The target is a bacterial YgiT-type zinc finger domain-containing protein: MKITKSHNLCPLCGGTKKKGKTIFAVDLGFGVVVVREVPATVCSQCGADWIGDSVAKKLEKIVEEARKRHNLVEVMSLSK

The starting binder is a nanobody (VHH): QVQLQESGGGLVQAGSSLRLACAATGSILFIRNMGWYRQAPGKQRGMVAIINSEGRTYYADSVKGRFTISRDNAKNTVYLQMNSLKPEDTATYYCHADSGGLGSPDDPASRYWGQGTQVTVSS

This is the structural model for those sequences.
């Protein structure tokens, strides 16, 4: 029997959470912002995801800058 | 912060249908996961259905094939269509929303709950 690391249980469904990536999208009315490759914890069973505080602060700043630019569509990636 | 307002509960006969709705308002920018839980007297609150920000769904085994969760992102509203209701489905149904921003997935403060709506299914 192989001893594996402790699994991190999803508080919503009891499945296993793992590090992963997600997409953050927001409709600002005048336009849409999509940020790809967002670091997140993702439940492998139910698909719930969580974006940590430091990444959320980056996303908030991205959204606030997008409000100033007023572009119809912005798409970017956090991996670069 | 986030307010969740539920509607659609009631008293129905076995075999009937009900549709629950839950609207989210407030600081909803980072609300990513939504769902429904239920609690009968003397039992723990249990998951019924979850839907993530991309529309992926997950159901408790006891409701698969009978209940359908859906989400209208434009209205920030989640629905639970409950068909073929059984007396065992009698419970208070709670809407749930989970913030993906502040806190960790294990932090209760990152989770928001509605006040609950009663569903009673008579035989």
């Amino acid at each position: 029997m192989k001893i594996t690391k402790s699994h991190n249980l999803c508080p919503l469904c009891g499945g296993t959470k793992k590090k992963g990536k997600t997409i953050f999208a927001v409709d600002l009315g005048f336009g849409v912002v999509v940020v790809r490759e967002v670091p997140a914890t993702v439940c492998s069973q139910c698909g719930a995801d969580w974006i940590g505080d430091s990444v959320a602060k980056k996303l908030e700043k991205i959204v606030e800058e997008a409000r100033k630019r007023h572009n119809l569509v912005e798409v970017m990636s956090l991996s670069k | 912060q986030v307010q969740l307002q539920e509607s659609g509960g009631g008293l129905v006969q076995a075999g009937s249908s009900l549709r629950l709705a839950c609207a989210a308002t407030g600081s909803i920018l980072f609300i990513r996961n939504m769902g429904w839980y239920r609690q009968a007297p003397g039992k723990q609150r249990g998951m019924v259905a979850i839907i993530n920000s991309e529309g992926r769904t997950y159901y408790a085994d006891s409701v698969k094939g009978r209940f359908t969760i859906s989400r209208d992102n434009a209205k920030n509203t989640v629905y639970l269509q409950m068909n073929s209701l059984k007396p065992e489905d009698t419970a208070t149904y709670y809407c749930h929303a989970d913030s993906g921003g502040l806190g960790s997935p294990d932090d209760p403060a990152s989770r928001y709950w509605g006040q609950g709506t009663q569903v009673t299914v008579s035989s």

Residues are numbered sequentially along each chain, not by an antibody scheme. All structures and outcomes here are computed predictions, and none comes from an assay.

The site centers on the target's stretch from S44 to D53, flanked by its L12 and C13 on one side and its T22 to F24 on the other. The binder's CDR2 covers target residues S44 to G47. In CDR1, R32 forms a salt bridge with target D49, and N33 hydrogen bonds to that residue's backbone. CDR3 runs past target W50, I51 and D53, while binder N33, Y37, I50 and H96 surround target L12. Each mutant is built on and compared with the reference, the best design so far, which at first is the starting nanobody.

With Y58N in place, predicted binding is far weaker than for the reference. This CDR2 tyrosine lies against target C13, Q45 and C46 and hydrogen bonds to Q45. Asparagine is probably too small to cover that surface, though the mutant cannot be placed reliably enough to examine its contacts. Y58 stays.

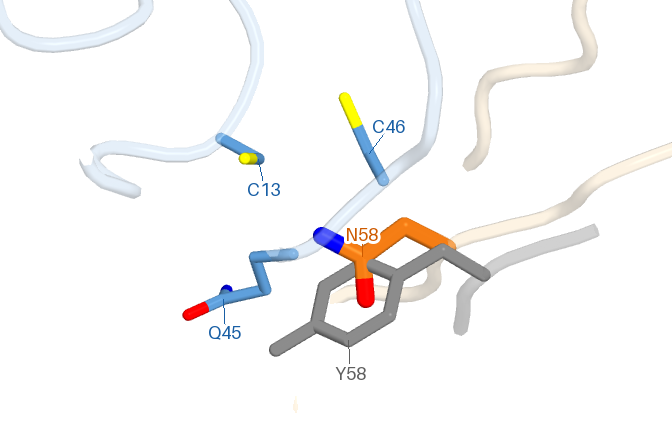
Y58N beside target C13, Q45 and C46, with the old side chain gray, the new one orange and target residues blue. These views use one predicted model apiece and draw its polar contacts as dashes; the text counts only contacts that most of the models share.

After N33R, the binder is expected to hold the target far more loosely than the reference does. In CDR1, arginine keeps the hydrogen bond to the target's D49 backbone and adds a salt bridge, but rests on target W50 instead of L12 and A48. The pose shifts, and binder R32 loses its hydrogen bond to target T22. The long side chain seems to fit only by displacing its neighbors, and N33 is retained.

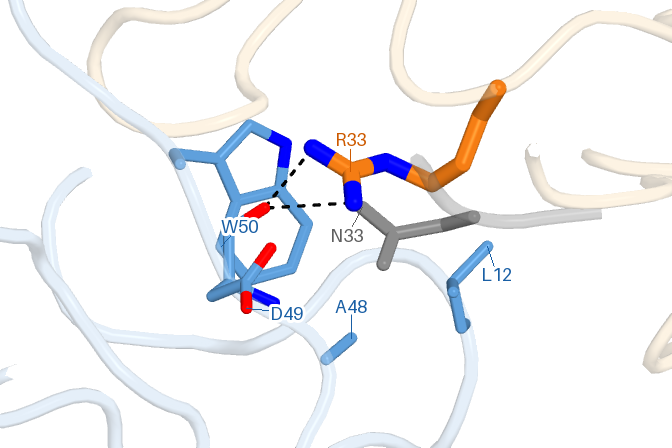
N33R with target L12, A48, D49 and W50.

Mutant G103K, modeled against the target, shows a gain in affinity. The CDR3 glycine's backbone hydrogen bond to target D53 disappears, and the lysine only grazes that residue. However, binder L102 gains a backbone-to-backbone bond with target D53, and binder P105 meets target T41. The benefit may come from a better seated loop, perhaps helped by a positive charge near the aspartate. This mutant becomes the reference.

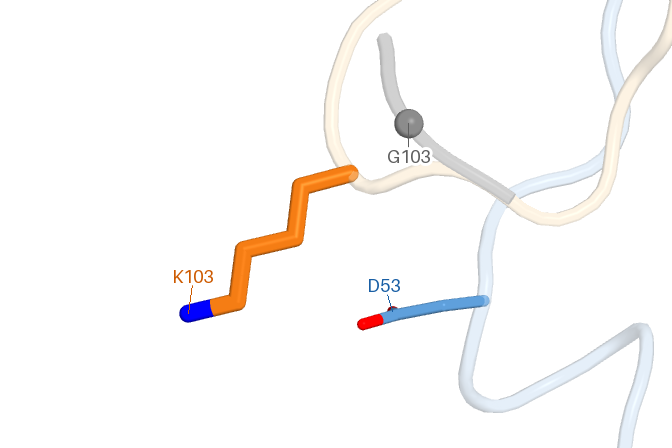
G103K with target D53.

The prediction for G101Y flags a gain in affinity. Glycine offers a backbone hydrogen bond to target I51, whereas tyrosine lies against target F24 and I51, plausibly burying this hydrophobic patch. Binder E54 also gains hydrogen bonds to target T22 and I23, although L29 and F30 in CDR1 give up some packing. The reference now carries both G101Y and G103K.

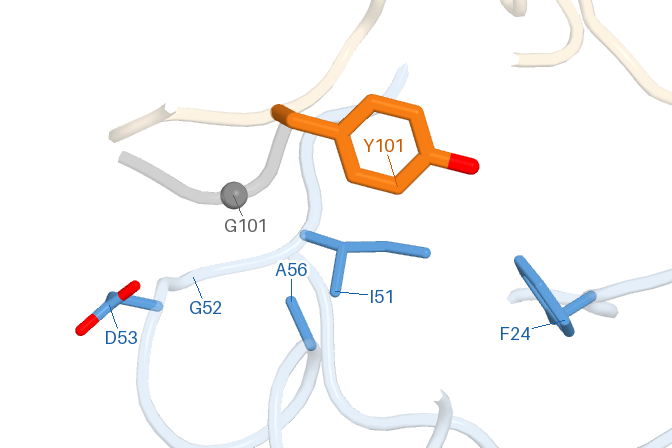
G101Y with target F24, I51, G52, D53 and A56.

In the modeled complex, the L102I mutant binds about as favorably as the reference. Both isomers rest on target W50 and keep a backbone bond to target I51. Isoleucine trades contact with target G52 for a backbone bond to target D53, apparently an even exchange. The reference keeps leucine.

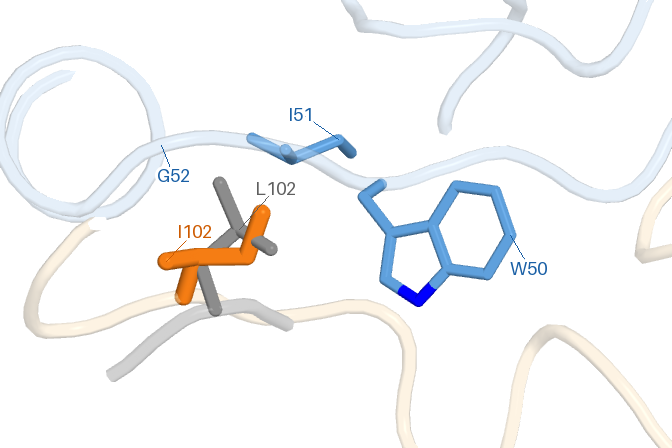
L102I with target W50, I51 and G52.

R111I appears highly detrimental to predicted binding. This CDR3 arginine only brushes target P11 and L12, while isoleucine settles against L12 and some packing is gained elsewhere. The contacts do not explain the loss, and the mutation is dropped.

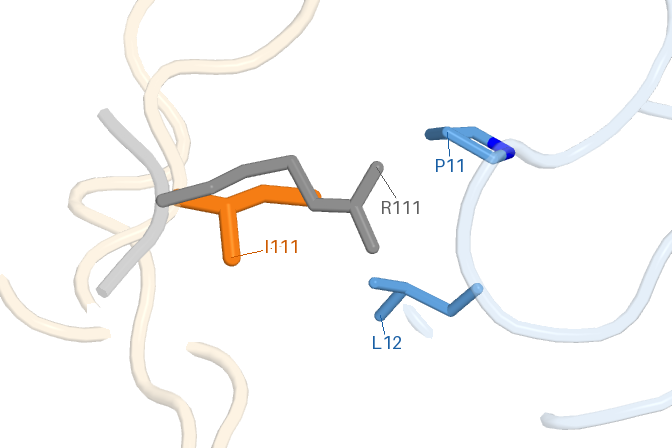
R111I with target P11 and L12.

With Y58H in place, computed binding is about the same as for the reference. Histidine stays against target Q45 and C46 but loses the C13 contact and the Q45 hydrogen bond, and binder E54 loses its bond to target T22. A smaller aromatic ring evidently can suffice here, but it brings no advantage and is not adopted.

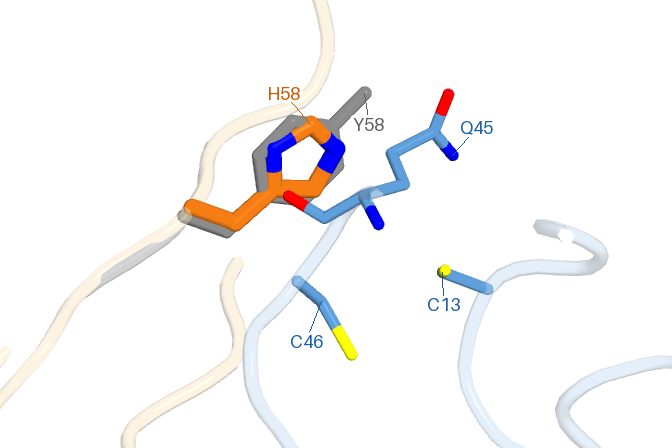
Y58H with target C13, Q45 and C46.

After G100F, the binder is predicted to hold the target more loosely than the reference does. Phenylalanine reaches target A56, but CDR3 positions 100 and 102 both lose their backbone hydrogen bonds to target I51. The new hydrophobic contact seems too little to repay the disrupted pairing, so glycine stays.

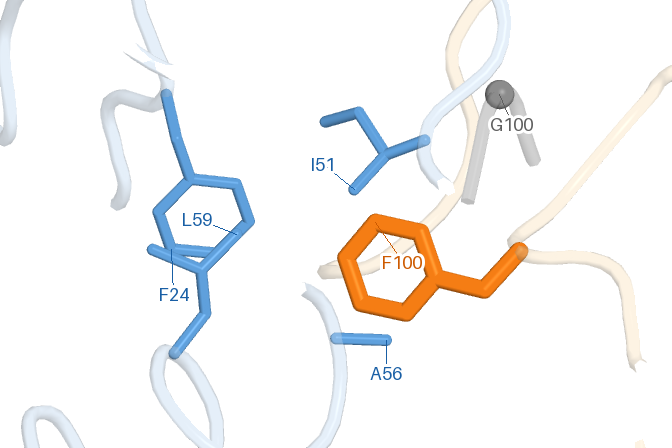
G100F with target F24, I51, A56 and L59, the old binder laid onto the new pose.

Mutant G100P, modeled against the target, shows essentially no change in affinity. Proline has no amide hydrogen to donate, and the same backbone bonds are lost. Its ring, however, contacts target I51 as well as A56, and binder L29 and F30 recover their earlier packing. These gains may offset the loss. The reference is unchanged.

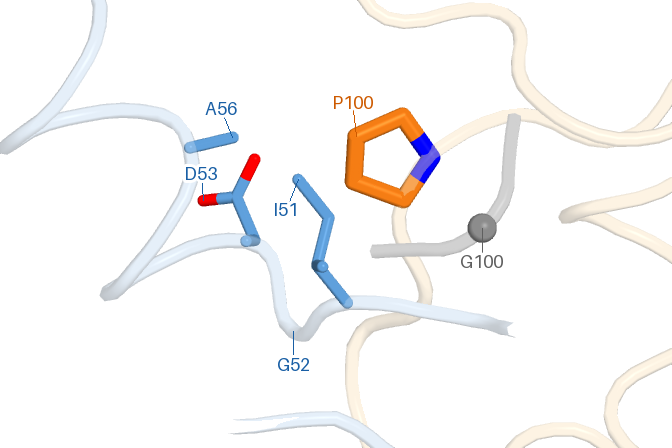
G100P with target I51, G52, D53 and A56, the old binder laid onto the new pose.

The prediction for K103G flags a large loss in affinity. This mutation restores the original glycine while leaving Y101 in place. Neither residue at 103 has much contact with the target, yet binder G100 loses its backbone bond to target I51, and binder Y101 slips off that same residue. This supports the idea that lysine acts through the conformation of CDR3, and it is kept.

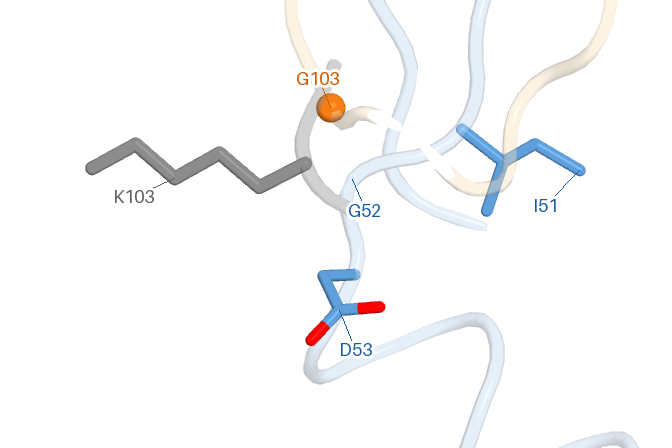
K103G with target I51, G52 and D53, the old binder laid onto the new pose.

In the modeled complex, the Y101D mutant binds less favorably than the reference. The ring's contacts with target F24 and I51 vanish, and the new carboxylate sits near target E60. Binder L102 also loses its backbone bond to target I51. Lost burial and charge repulsion probably both contribute, and tyrosine remains.

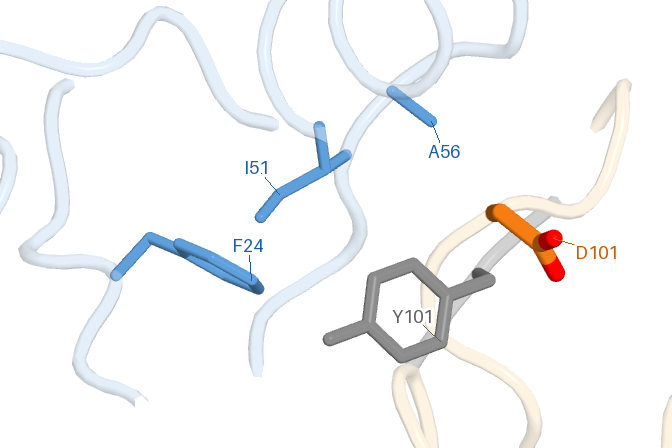
Y101D with target F24, I51 and A56.

R56E appears to harm predicted binding severely. In CDR2, arginine hydrogen bonds to the backbone of target S44 and Q45 and lies over G47. Glutamate is shorter and cannot donate to backbone carbonyls, which likely explains why only a faint touch on target G47 survives. R56 is retained.

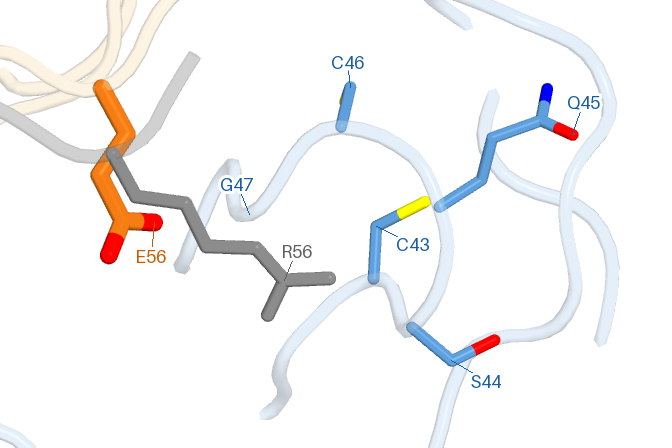
R56E with target residues C43 to G47.

With Y58D in place, predicted binding is far weaker than for the reference. Aspartate still hydrogen bonds to target Q45 and contacts Q45 and C46, losing C13. Since histidine is tolerated without either that bond or that contact, the likelier cause is the missing ring, perhaps compounded by a partly buried charge. The mutation is dropped.

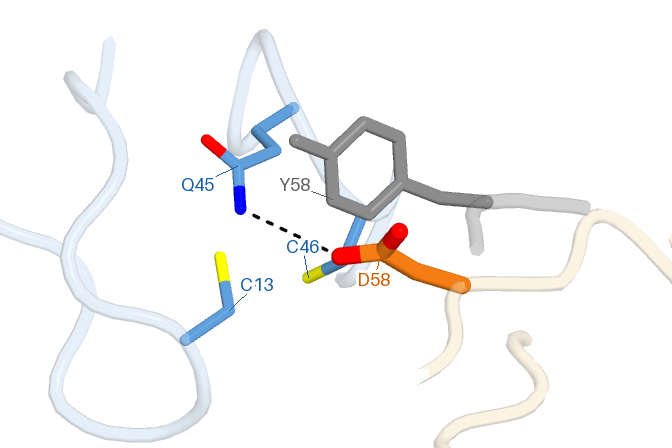
Y58D with target C13, Q45 and C46.

After G100V, the binder is expected to grip the target more loosely than the reference does. Like phenylalanine, valine reaches target A56 while binder positions 100 and 102 lose their backbone bonds to target I51. It lacks proline's packing against I51, which may be why the loss goes uncompensated. Glycine again stays.

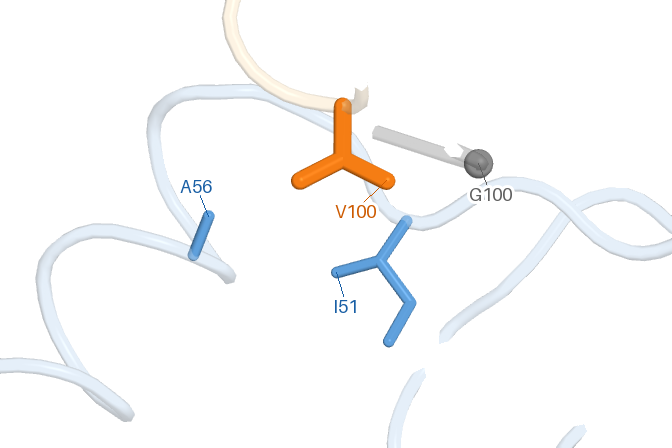
G100V with target I51 and A56, the old binder laid onto the new pose.

Mutant D98T, modeled against the target, shows a loss in affinity. This CDR3 aspartate lies against target W50 and hydrogen bonds to it, whereas threonine contacts target L12 instead. Binder E54 and L102 lose hydrogen bonds too. The carboxylate, a good acceptor for an indole NH, may help anchor the loop, and it is kept.

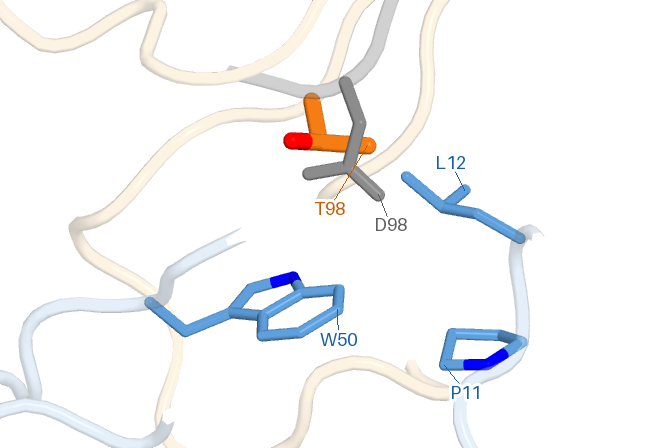
D98T with target P11, L12 and W50.

The prediction for S53T flags a loss in affinity. In CDR2, serine hydrogen bonds to target D49, but threonine makes no lasting contact with the target. Its extra methyl group may keep the hydroxyl from pointing at the aspartate. Serine remains.

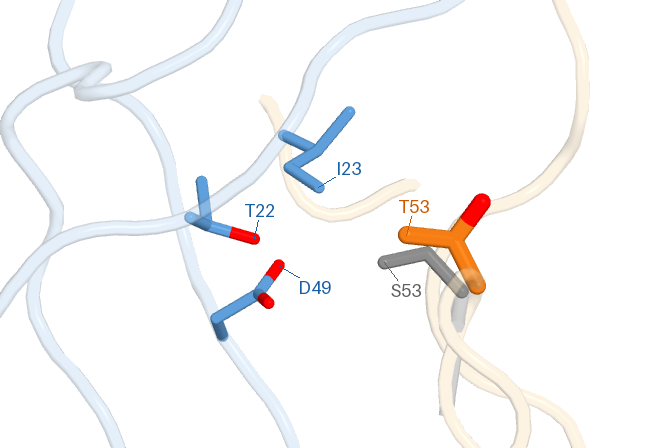
S53T with target T22, I23 and D49.

In the modeled complex, the Y58L mutant binds far less favorably than the reference. Leucine touches target C13, Q45 and C46, as tyrosine does, but makes no hydrogen bond. Histidine also lacks that bond and is tolerated, so this surface seems to call for a flat ring more than for hydrophobic bulk. Y58 is retained.

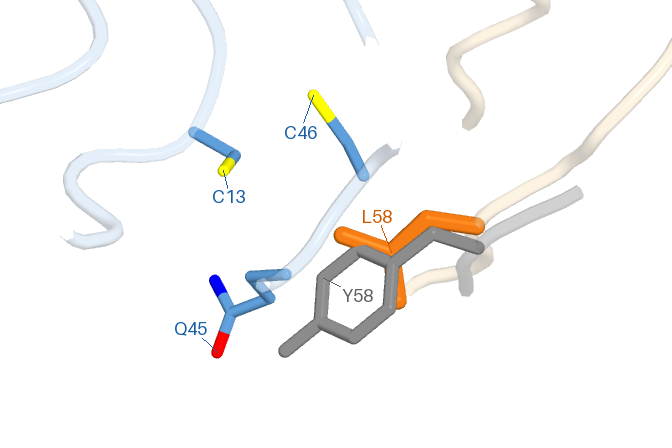
Y58L with target C13, Q45 and C46.

N52R appears strongly detrimental to predicted binding. Arginine preserves this CDR2 asparagine's packing and hydrogen bond at the target's G47 backbone, and adds contact with target A48 and a salt bridge to D49. Meanwhile, binder E54 loses its bonds to target T22 and I23, and binder R56 its bond to target S44. As with N33R, a new salt bridge seems unable to repay the disturbance around it, and the mutation is dropped.

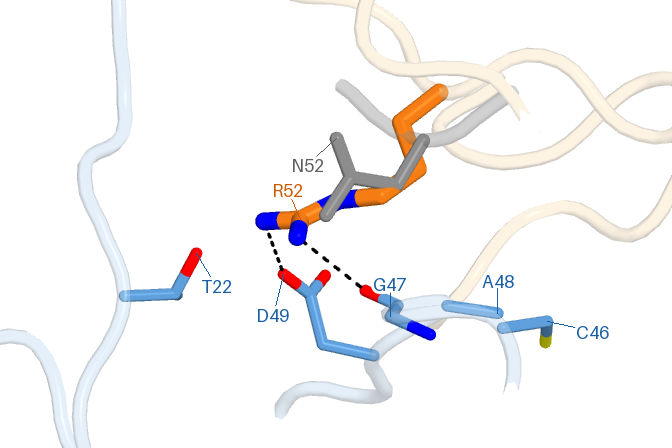
N52R with target T22, C46, G47, A48 and D49.

The best design carries G101Y and G103K and is predicted to bind better than the starting nanobody: QVQLQESGGGLVQAGSSLRLACAATGSILFIRNMGWYRQAPGKQRGMVAIINSEGRTYYADSVKGRFTISRDNAKNTVYLQMNSLKPEDTATYYCHADSGYLKSPDDPASRYWGQGTQVTVSS

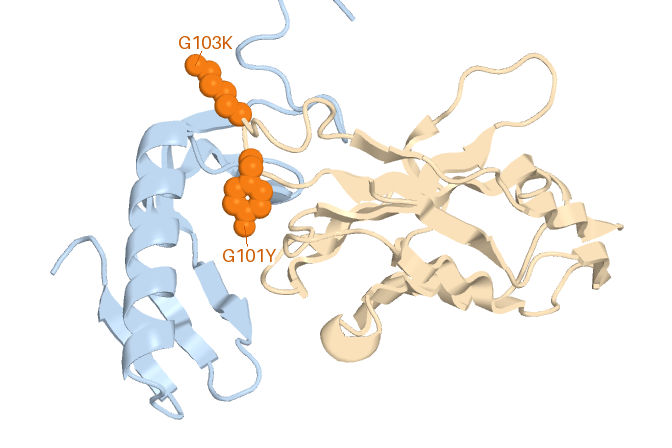
The final complex, with the target pale blue, the binder pale orange and the side chains that differ from the start as orange spheres.

The predictions favor a binder whose CDR3 pairs with the backbone of target I51 and covers target F24 and I51 with a tyrosine at 101. They prefer lysine to glycine at binder position 103, accept leucine or isoleucine at 102 and glycine or proline at 100, and favor D98 beside target W50. Binder R111 is also preferred to isoleucine, for reasons the contacts leave open. In CDR2, they favor an aromatic ring at 58, arginine at 56 to bond with the target's backbone, and small polar side chains at 52 and 53. In CDR1, they favor the compact N33, while the contacts of binder R32, Y37, I50 and H96 remain untested by mutation.

The predictions disfavor arginine at binder positions 33 and 52, acidic residues at 56, 58 and 101, nonaromatic replacements at 58, phenylalanine or valine at 100, and threonine at 53 or 98. On this target, a new contact needs to be weighed against the hydrogen bonds it displaces.